# Mutating a nanobody against a mycobacterial STAS domain-containing protein

The target was a STAS domain-containing protein from Mycobacteriaceae.

Target sequence: MTFRRPRTRRRHRDRARFVCRVEHSTTIVAVRGDIDGSNAYDLLQEARGRTVIRHAPLILDLTAVTFLGADGLRTLLAISRRHASTAPPWIVVPGRAASRLLQIGDTARQIPTAESVHEALTILFWDDLVNG

Starting nanobody: QVQLVESGGGLVQPGGSLRLSCAASGFTLSDRVSSWVRQAPGEGFEWVSSISEDGTIKDGDSAKGRFTTSRDDAKNTLYLQMSNLQPEDTGVYYCATLIRVGGQYSGLSWGQGTQVTVSS

Folding the sequences together gives this model.
């Protein structure tokens, strides 16, 4: 039996680090490491905090994510389903690990993606031009 | 392979007209939101106009009254008819497309642009 021991440390999320920066009035949340059931809720709260509370567009940069599990995917889908039309736009830069899971799991294409942070910034700039 | 190719730019005198074309290949234009965007020398990008999947047109301030955007689905080509051109309309004109995903934009594609110069 393979026992996967998510370190259940409760409030510590040792498997991933979240780093936030701002470029061109857009919040970029970069995630490094593994996203699984132990920290997927933190990912949801970061995304919600940046789009709802700070009223700024969001790039979720997963390019340094080494593992995205099913709970991580469910979290991205939940962000998409809960995203109000009046909320600032968001977009995911998935990177290699997340791209494979999104190809398999986001078959209804509910998660907006870009291939790089630069492309994501361009798309968000475009959205602001058209809708802003 | 997705490709957008702009053409129709050139040198015109103030008050003149030009028709820009953007030929799309590798995808169907009417499946995407298509836009014209321009960049003047030393300035940022300015949105000119957009046409939605269903054909709804939205114009930026610079286009109203002078520029007309249209799409020919049979030729898979986007057009920008420009009239009464002025020197401030000088710049590189790009067509770009986006897909809607979950109510958001995704899948940006740009052409390489076509130069429009309005000068005496």

Every structure here, and every gain, loss or neutral result, was computed rather than measured.

## Candidate 1: L98K

Against the target, L98K made for a worse predicted binder than the starting design. The binder's Leu98, in CDR3, had rested against Ile123 and Trp126 on a target helix, and the lysine version could not be placed reliably. The likely problem was the cost of burying a charge against those hydrophobic side chains.

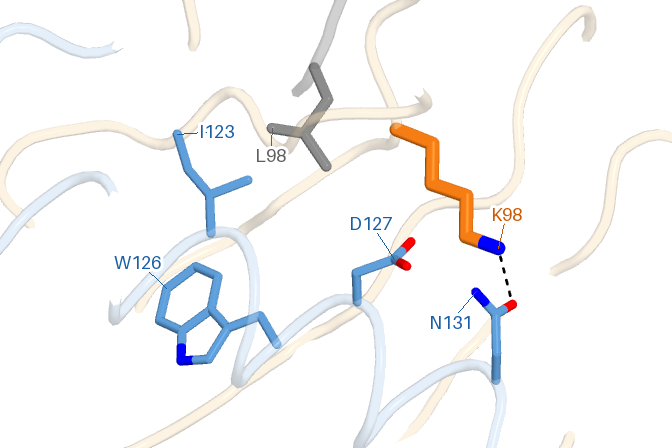
L98K with the old side chain in gray, the new one in orange, and target Ile123, Trp126, Asp127 and Asn131 in blue. Here and below, any dashes link polar atoms that lie close in one sampled model; some don't hold up in repeat predictions, and the text doesn't count them.

## Candidate 2: G102L and Q104L

In this binder, G102L with Q104L reduced predicted binding. In CDR3, Gln104 had lain against target Pro89, Trp90 and Pro112 and hydrogen-bonded to the Trp90 backbone, while Gly102 had no consistent partner. The mutant's binding mode was uncertain. A leucine side chain cannot make that hydrogen bond, but either mutation could have been responsible.

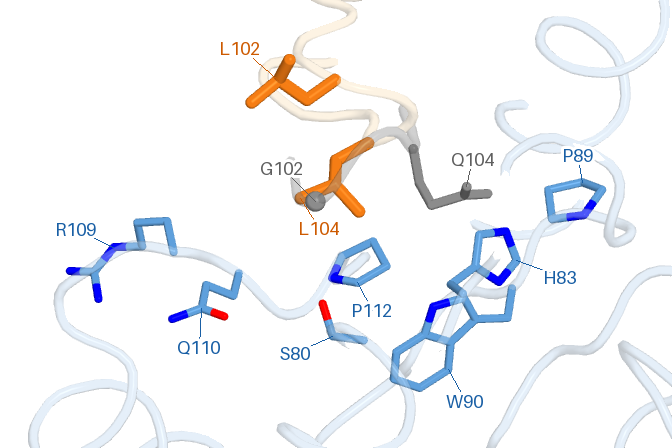
G102L and Q104L with target Ser80, His83, Pro89, Trp90, Arg109, Gln110 and Pro112.

## Candidate 3: T56S

The computed binding outlook for T56S was likely neutral. Neither threonine nor serine at this CDR2 position held a contact with the target, so removing a methyl group probably mattered little. The starting design remained the current lead.

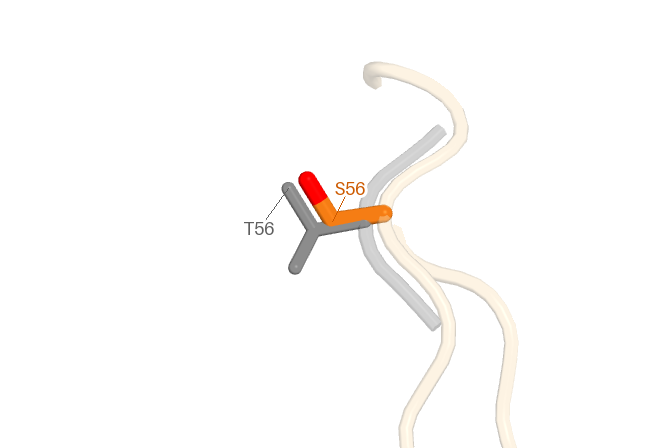
T56S, with no target residue near enough to draw.

## Candidate 4: G102Q

G102Q made for a worse predicted binder, with no dependable bound structure. The binder's Gly102 had no lasting contact to lose, so contacts did not explain this. Glycine allows backbone angles that other residues disfavor, and CDR3 may have needed that freedom.

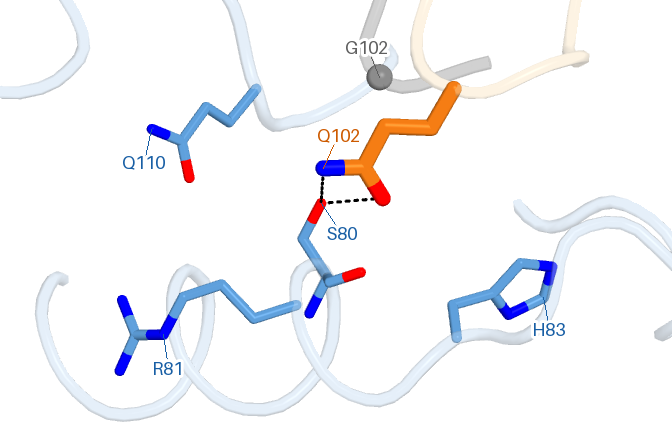
G102Q near target Ser80, Arg81, His83 and Gln110.

## Candidate 5: S106Q

In this binder, S106Q reduced modelled binding. Ser106 in CDR3 had sat against target Pro112 and hydrogen-bonded to the backbone of target Thr113. With glutamine, the placement became unreliable, perhaps because the longer side chain could not fit so close to the target's main chain.

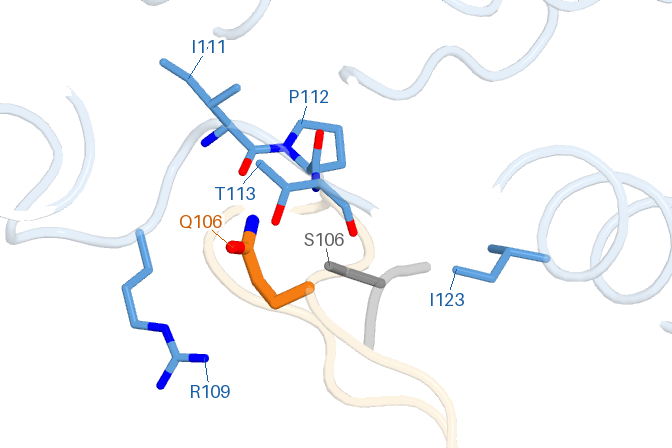
S106Q overlaid on the earlier design's pose, with target Arg109, Ile111, Pro112, Thr113 and Ile123.

## Candidate 6: A96P

For A96P, the predicted binding outlook was likely negative. Ala96, at the base of CDR3, had only grazed target Trp126, and the proline version gave no trustworthy complex. Proline restricts the backbone and lacks an amide hydrogen, so it may have distorted the start of the loop.

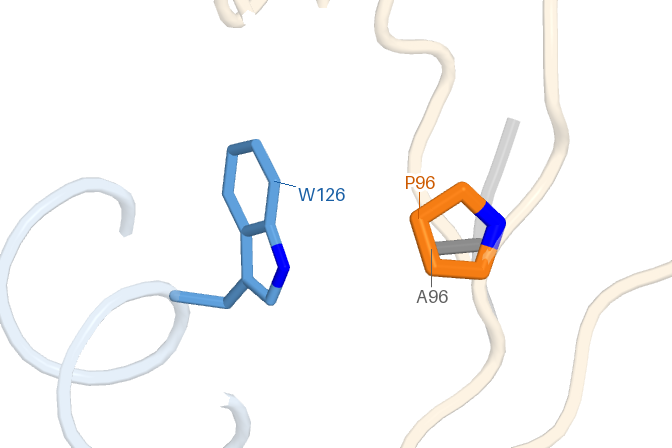
A96P beside target Trp126.

## Candidate 7: K58S

Against the target, K58S was predicted to make a worse binder. Lys58 in CDR2 had hydrogen-bonded to the backbone of target Val130. Serine was probably too short to span that gap, though the mutant's position was too uncertain to confirm it.

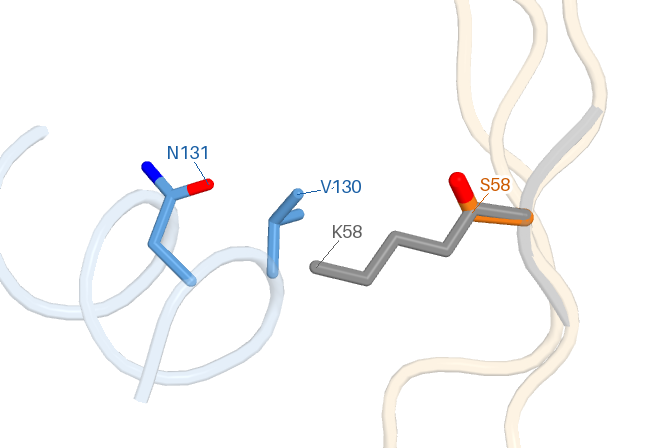
K58S overlaid on the earlier design's pose, with target Val130 and Asn131.

## Candidate 8: V101A and G102N

Together, V101A and G102N reduced predicted binding and left the docking unclear. Val101 in CDR3 had nestled against the target loop at Gln110, Ile111 and Pro112, where alanine would offer less surface. The pair also removed the binder's Gly102, whose replacement alone had already hurt, so the loss could not be pinned on V101A.

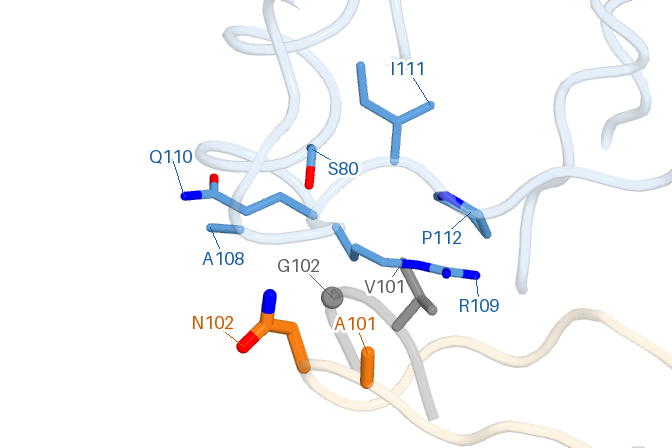
V101A and G102N with target Ser80 and Ala108 through Pro112.

## Candidate 9: L108I

The predicted binding outlook for L108I was strongly positive. Leu108 in CDR3 had contacted Glu119, Thr122 and Ile123 on the target helix. Isoleucine kept those partners and also reached target Trp126. It has the same volume as leucine but branches closer to the backbone, which suggested that the large gain came from shape. This candidate became the current lead.

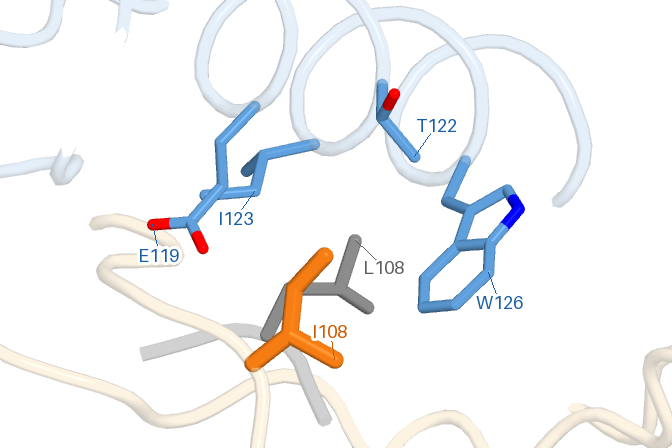
L108I with target Glu119, Thr122, Ile123 and Trp126.

## Candidate 10: S50R

Against the target, S50R made for a far worse predicted binder than the current lead. Ser50 in CDR2 had made no stable contact, whereas arginine pressed against target Val130. An added contact need not be favorable: this one put a bulky, charged residue beside a hydrophobic one, plausibly crowding the site or costing the charge its surrounding water.

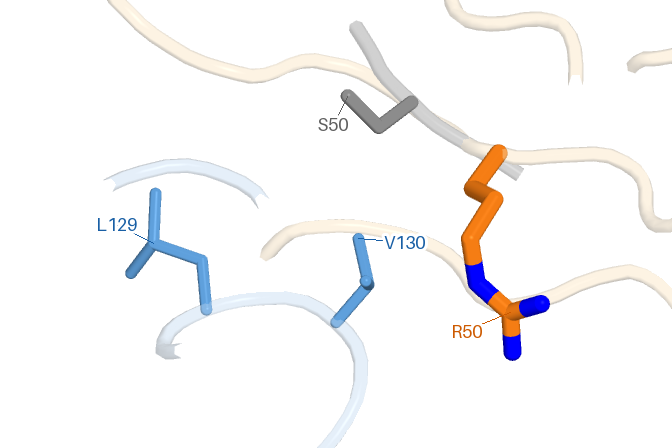
S50R with target Leu129 and Val130.

## Candidate 11: K58V and G107L

In this binder, K58V with G107L sharply reduced expected binding, and no credible bound arrangement emerged. In the current lead, Lys58 lay along target Leu129 and hydrogen-bonded to its backbone, while Gly107 in CDR3 shared a main-chain hydrogen bond with target Thr113. Valine could not replace the lysine's bond, and leucine might have pushed the paired backbones apart. Their effects were not separated.

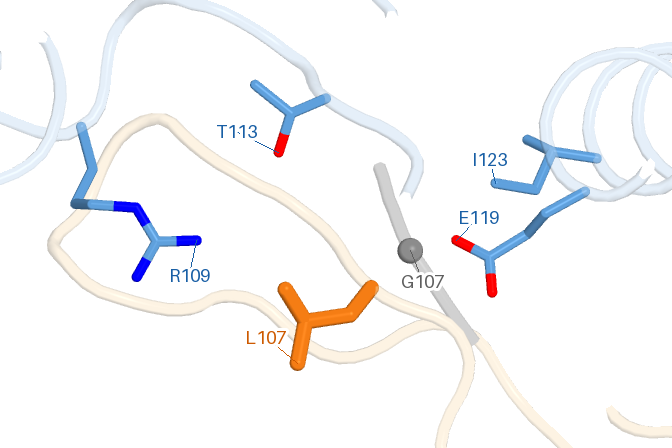
G107L overlaid on the earlier design's pose, with target Arg109, Thr113, Glu119 and Ile123.

## Candidate 12: L98V

The modelled binding outlook for L98V was likely positive. The shorter valine gave up leucine's steady contacts with target Ile123 and Trp126. Elsewhere, the binder's framework Trp47 gained contact with target Val130, its Tyr105 gained a hydrogen bond to target Asn131, and its Ile108 lost contact with target Thr122.

A smaller residue that stayed nonpolar, unlike the earlier lysine, may have let the surrounding interface settle differently. L98V joined L108I in the current lead.

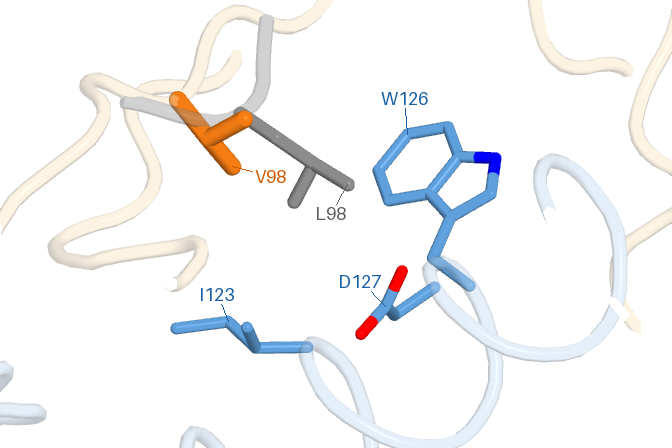
L98V with target Ile123, Trp126 and Asp127.

## Candidate 13: I99E and Y105F

Against the target, I99E with Y105F made for a better predicted binder. In CDR3, Ile99 had only brushed target Arg109, and glutamate formed a salt bridge with it. The binder's Tyr105 had contacted target Asp127 and hydrogen-bonded to Asn131. Phenylalanine lost that bond but lay against target Trp126, Asp127 and Val130.

The charge pairing, the broader nonpolar contact or both could have produced the gain. Both mutations were carried forward.

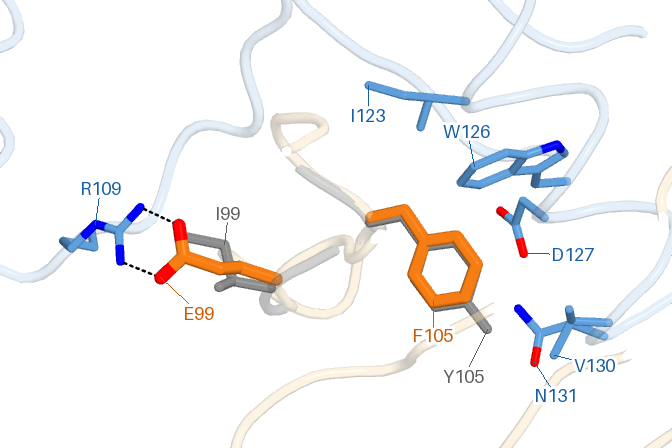
I99E and Y105F with target Arg109, Ile123, Trp126, Asp127, Val130 and Asn131.

## Candidate 14: F105H

In this binder, F105H reduced predicted binding. Histidine stayed against target Asp127 and hydrogen-bonded to it, but lost phenylalanine's contacts with target Trp126 and Val130. Covering that hydrophobic patch appeared to be worth more than a polar bond, and the current lead kept Phe105.

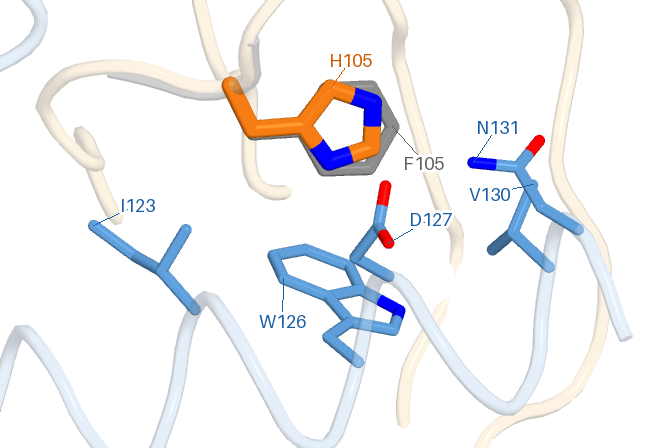
F105H with target Ile123, Trp126, Asp127, Val130 and Asn131.

## Candidate 15: R100Q and V101D

For R100Q with V101D, the computed binding outlook was strongly negative, and the complex was poorly defined. In CDR3, Arg100 had only skimmed target Asn131, while Val101 had fitted against target Arg109 through Pro112. Burying an aspartate there was a plausible cause, even with the target's arginine nearby, but the loss of the binder's Arg100 could also have contributed.

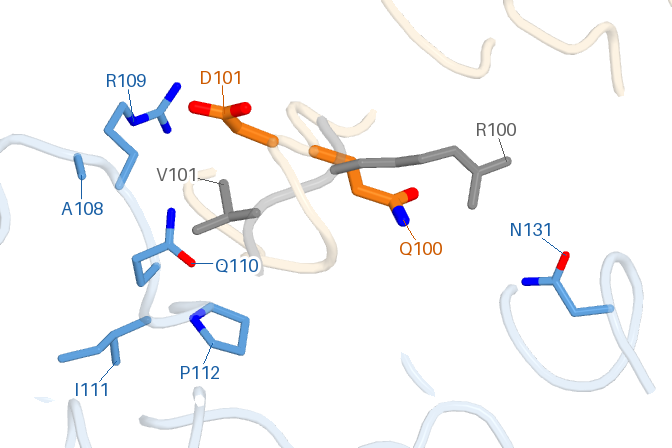
R100Q and V101D overlaid on the earlier design's pose, with target Ala108 through Pro112 and Asn131.

## Candidate 16: S50T and S52V

Against the target, S50T with S52V made for a better predicted binder. In CDR2, Ser50 had by now made glancing contact with target Val130, and threonine sat more fully against it. The binder's Ser52 had no regular partner, while valine just reached the same target residue. The binder's Val33 also gained contact with target Trp126, and its Trp47 traded target Val130 for Thr122 and Phe125.

Small branched side chains seemed to suit a spot where arginine had not, though neither mutation was tested alone. Both were kept.

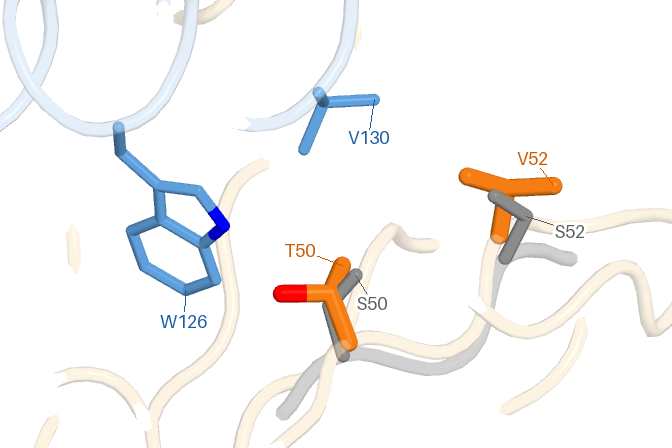
S50T and S52V with target Trp126 and Val130.

## The final design

The best design overall carried S50T, S52V, L98V, I99E, Y105F and L108I. It was predicted to bind far better than the start, and its interface was modelled with confidence.

Final sequence: QVQLVESGGGLVQPGGSLRLSCAASGFTLSDRVSSWVRQAPGEGFEWVSTIVEDGTIKDGDSAKGRFTTSRDDAKNTLYLQMSNLQPEDTGVYYCATVERVGGQFSGISWGQGTQVTVSS

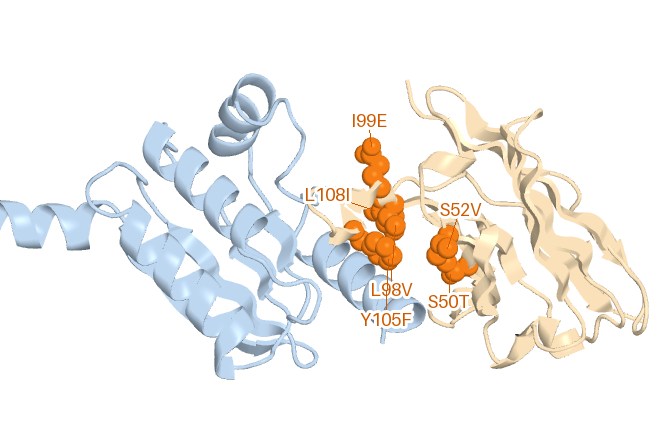
The whole final complex, with the target in pale blue, the binder in pale orange and side chains that differ from the start as orange spheres.

## What this target wants from a binder

The predictions favored closely fitted, mostly nonpolar cover for the target helix, centered on Trp126. The binder surrounded that residue with Val33, Trp47, Ala96, Val98, Phe105 and Ile108, while its Ser35 supplied a hydrogen bond. Valine at binder position 98 and isoleucine at 108 each beat leucine, and phenylalanine at 105 beat histidine. Near target Val130, the compact binder pair Thr50 and Val52 was preferred.

Along the target's Arg109 to Thr113 loop, the favored binder had an acidic Glu99 (tested only alongside Phe105), a hydrophobic Val101, and small Ser106 and Gly107 bonding to the backbone. It also retained Gln104 and Lys58, whose polar side chains reached the backbones of target Trp90 and Val130, respectively.

The predictions disfavored long, positively charged residues at binder positions 50 and 98, proline at 96, serine at 58, glutamine at 106 and replacement of Gly102. Shrinking or charging the binder's Val101, or putting leucine at 104 or 107, also looked unfavorable, though that evidence came only from paired mutations.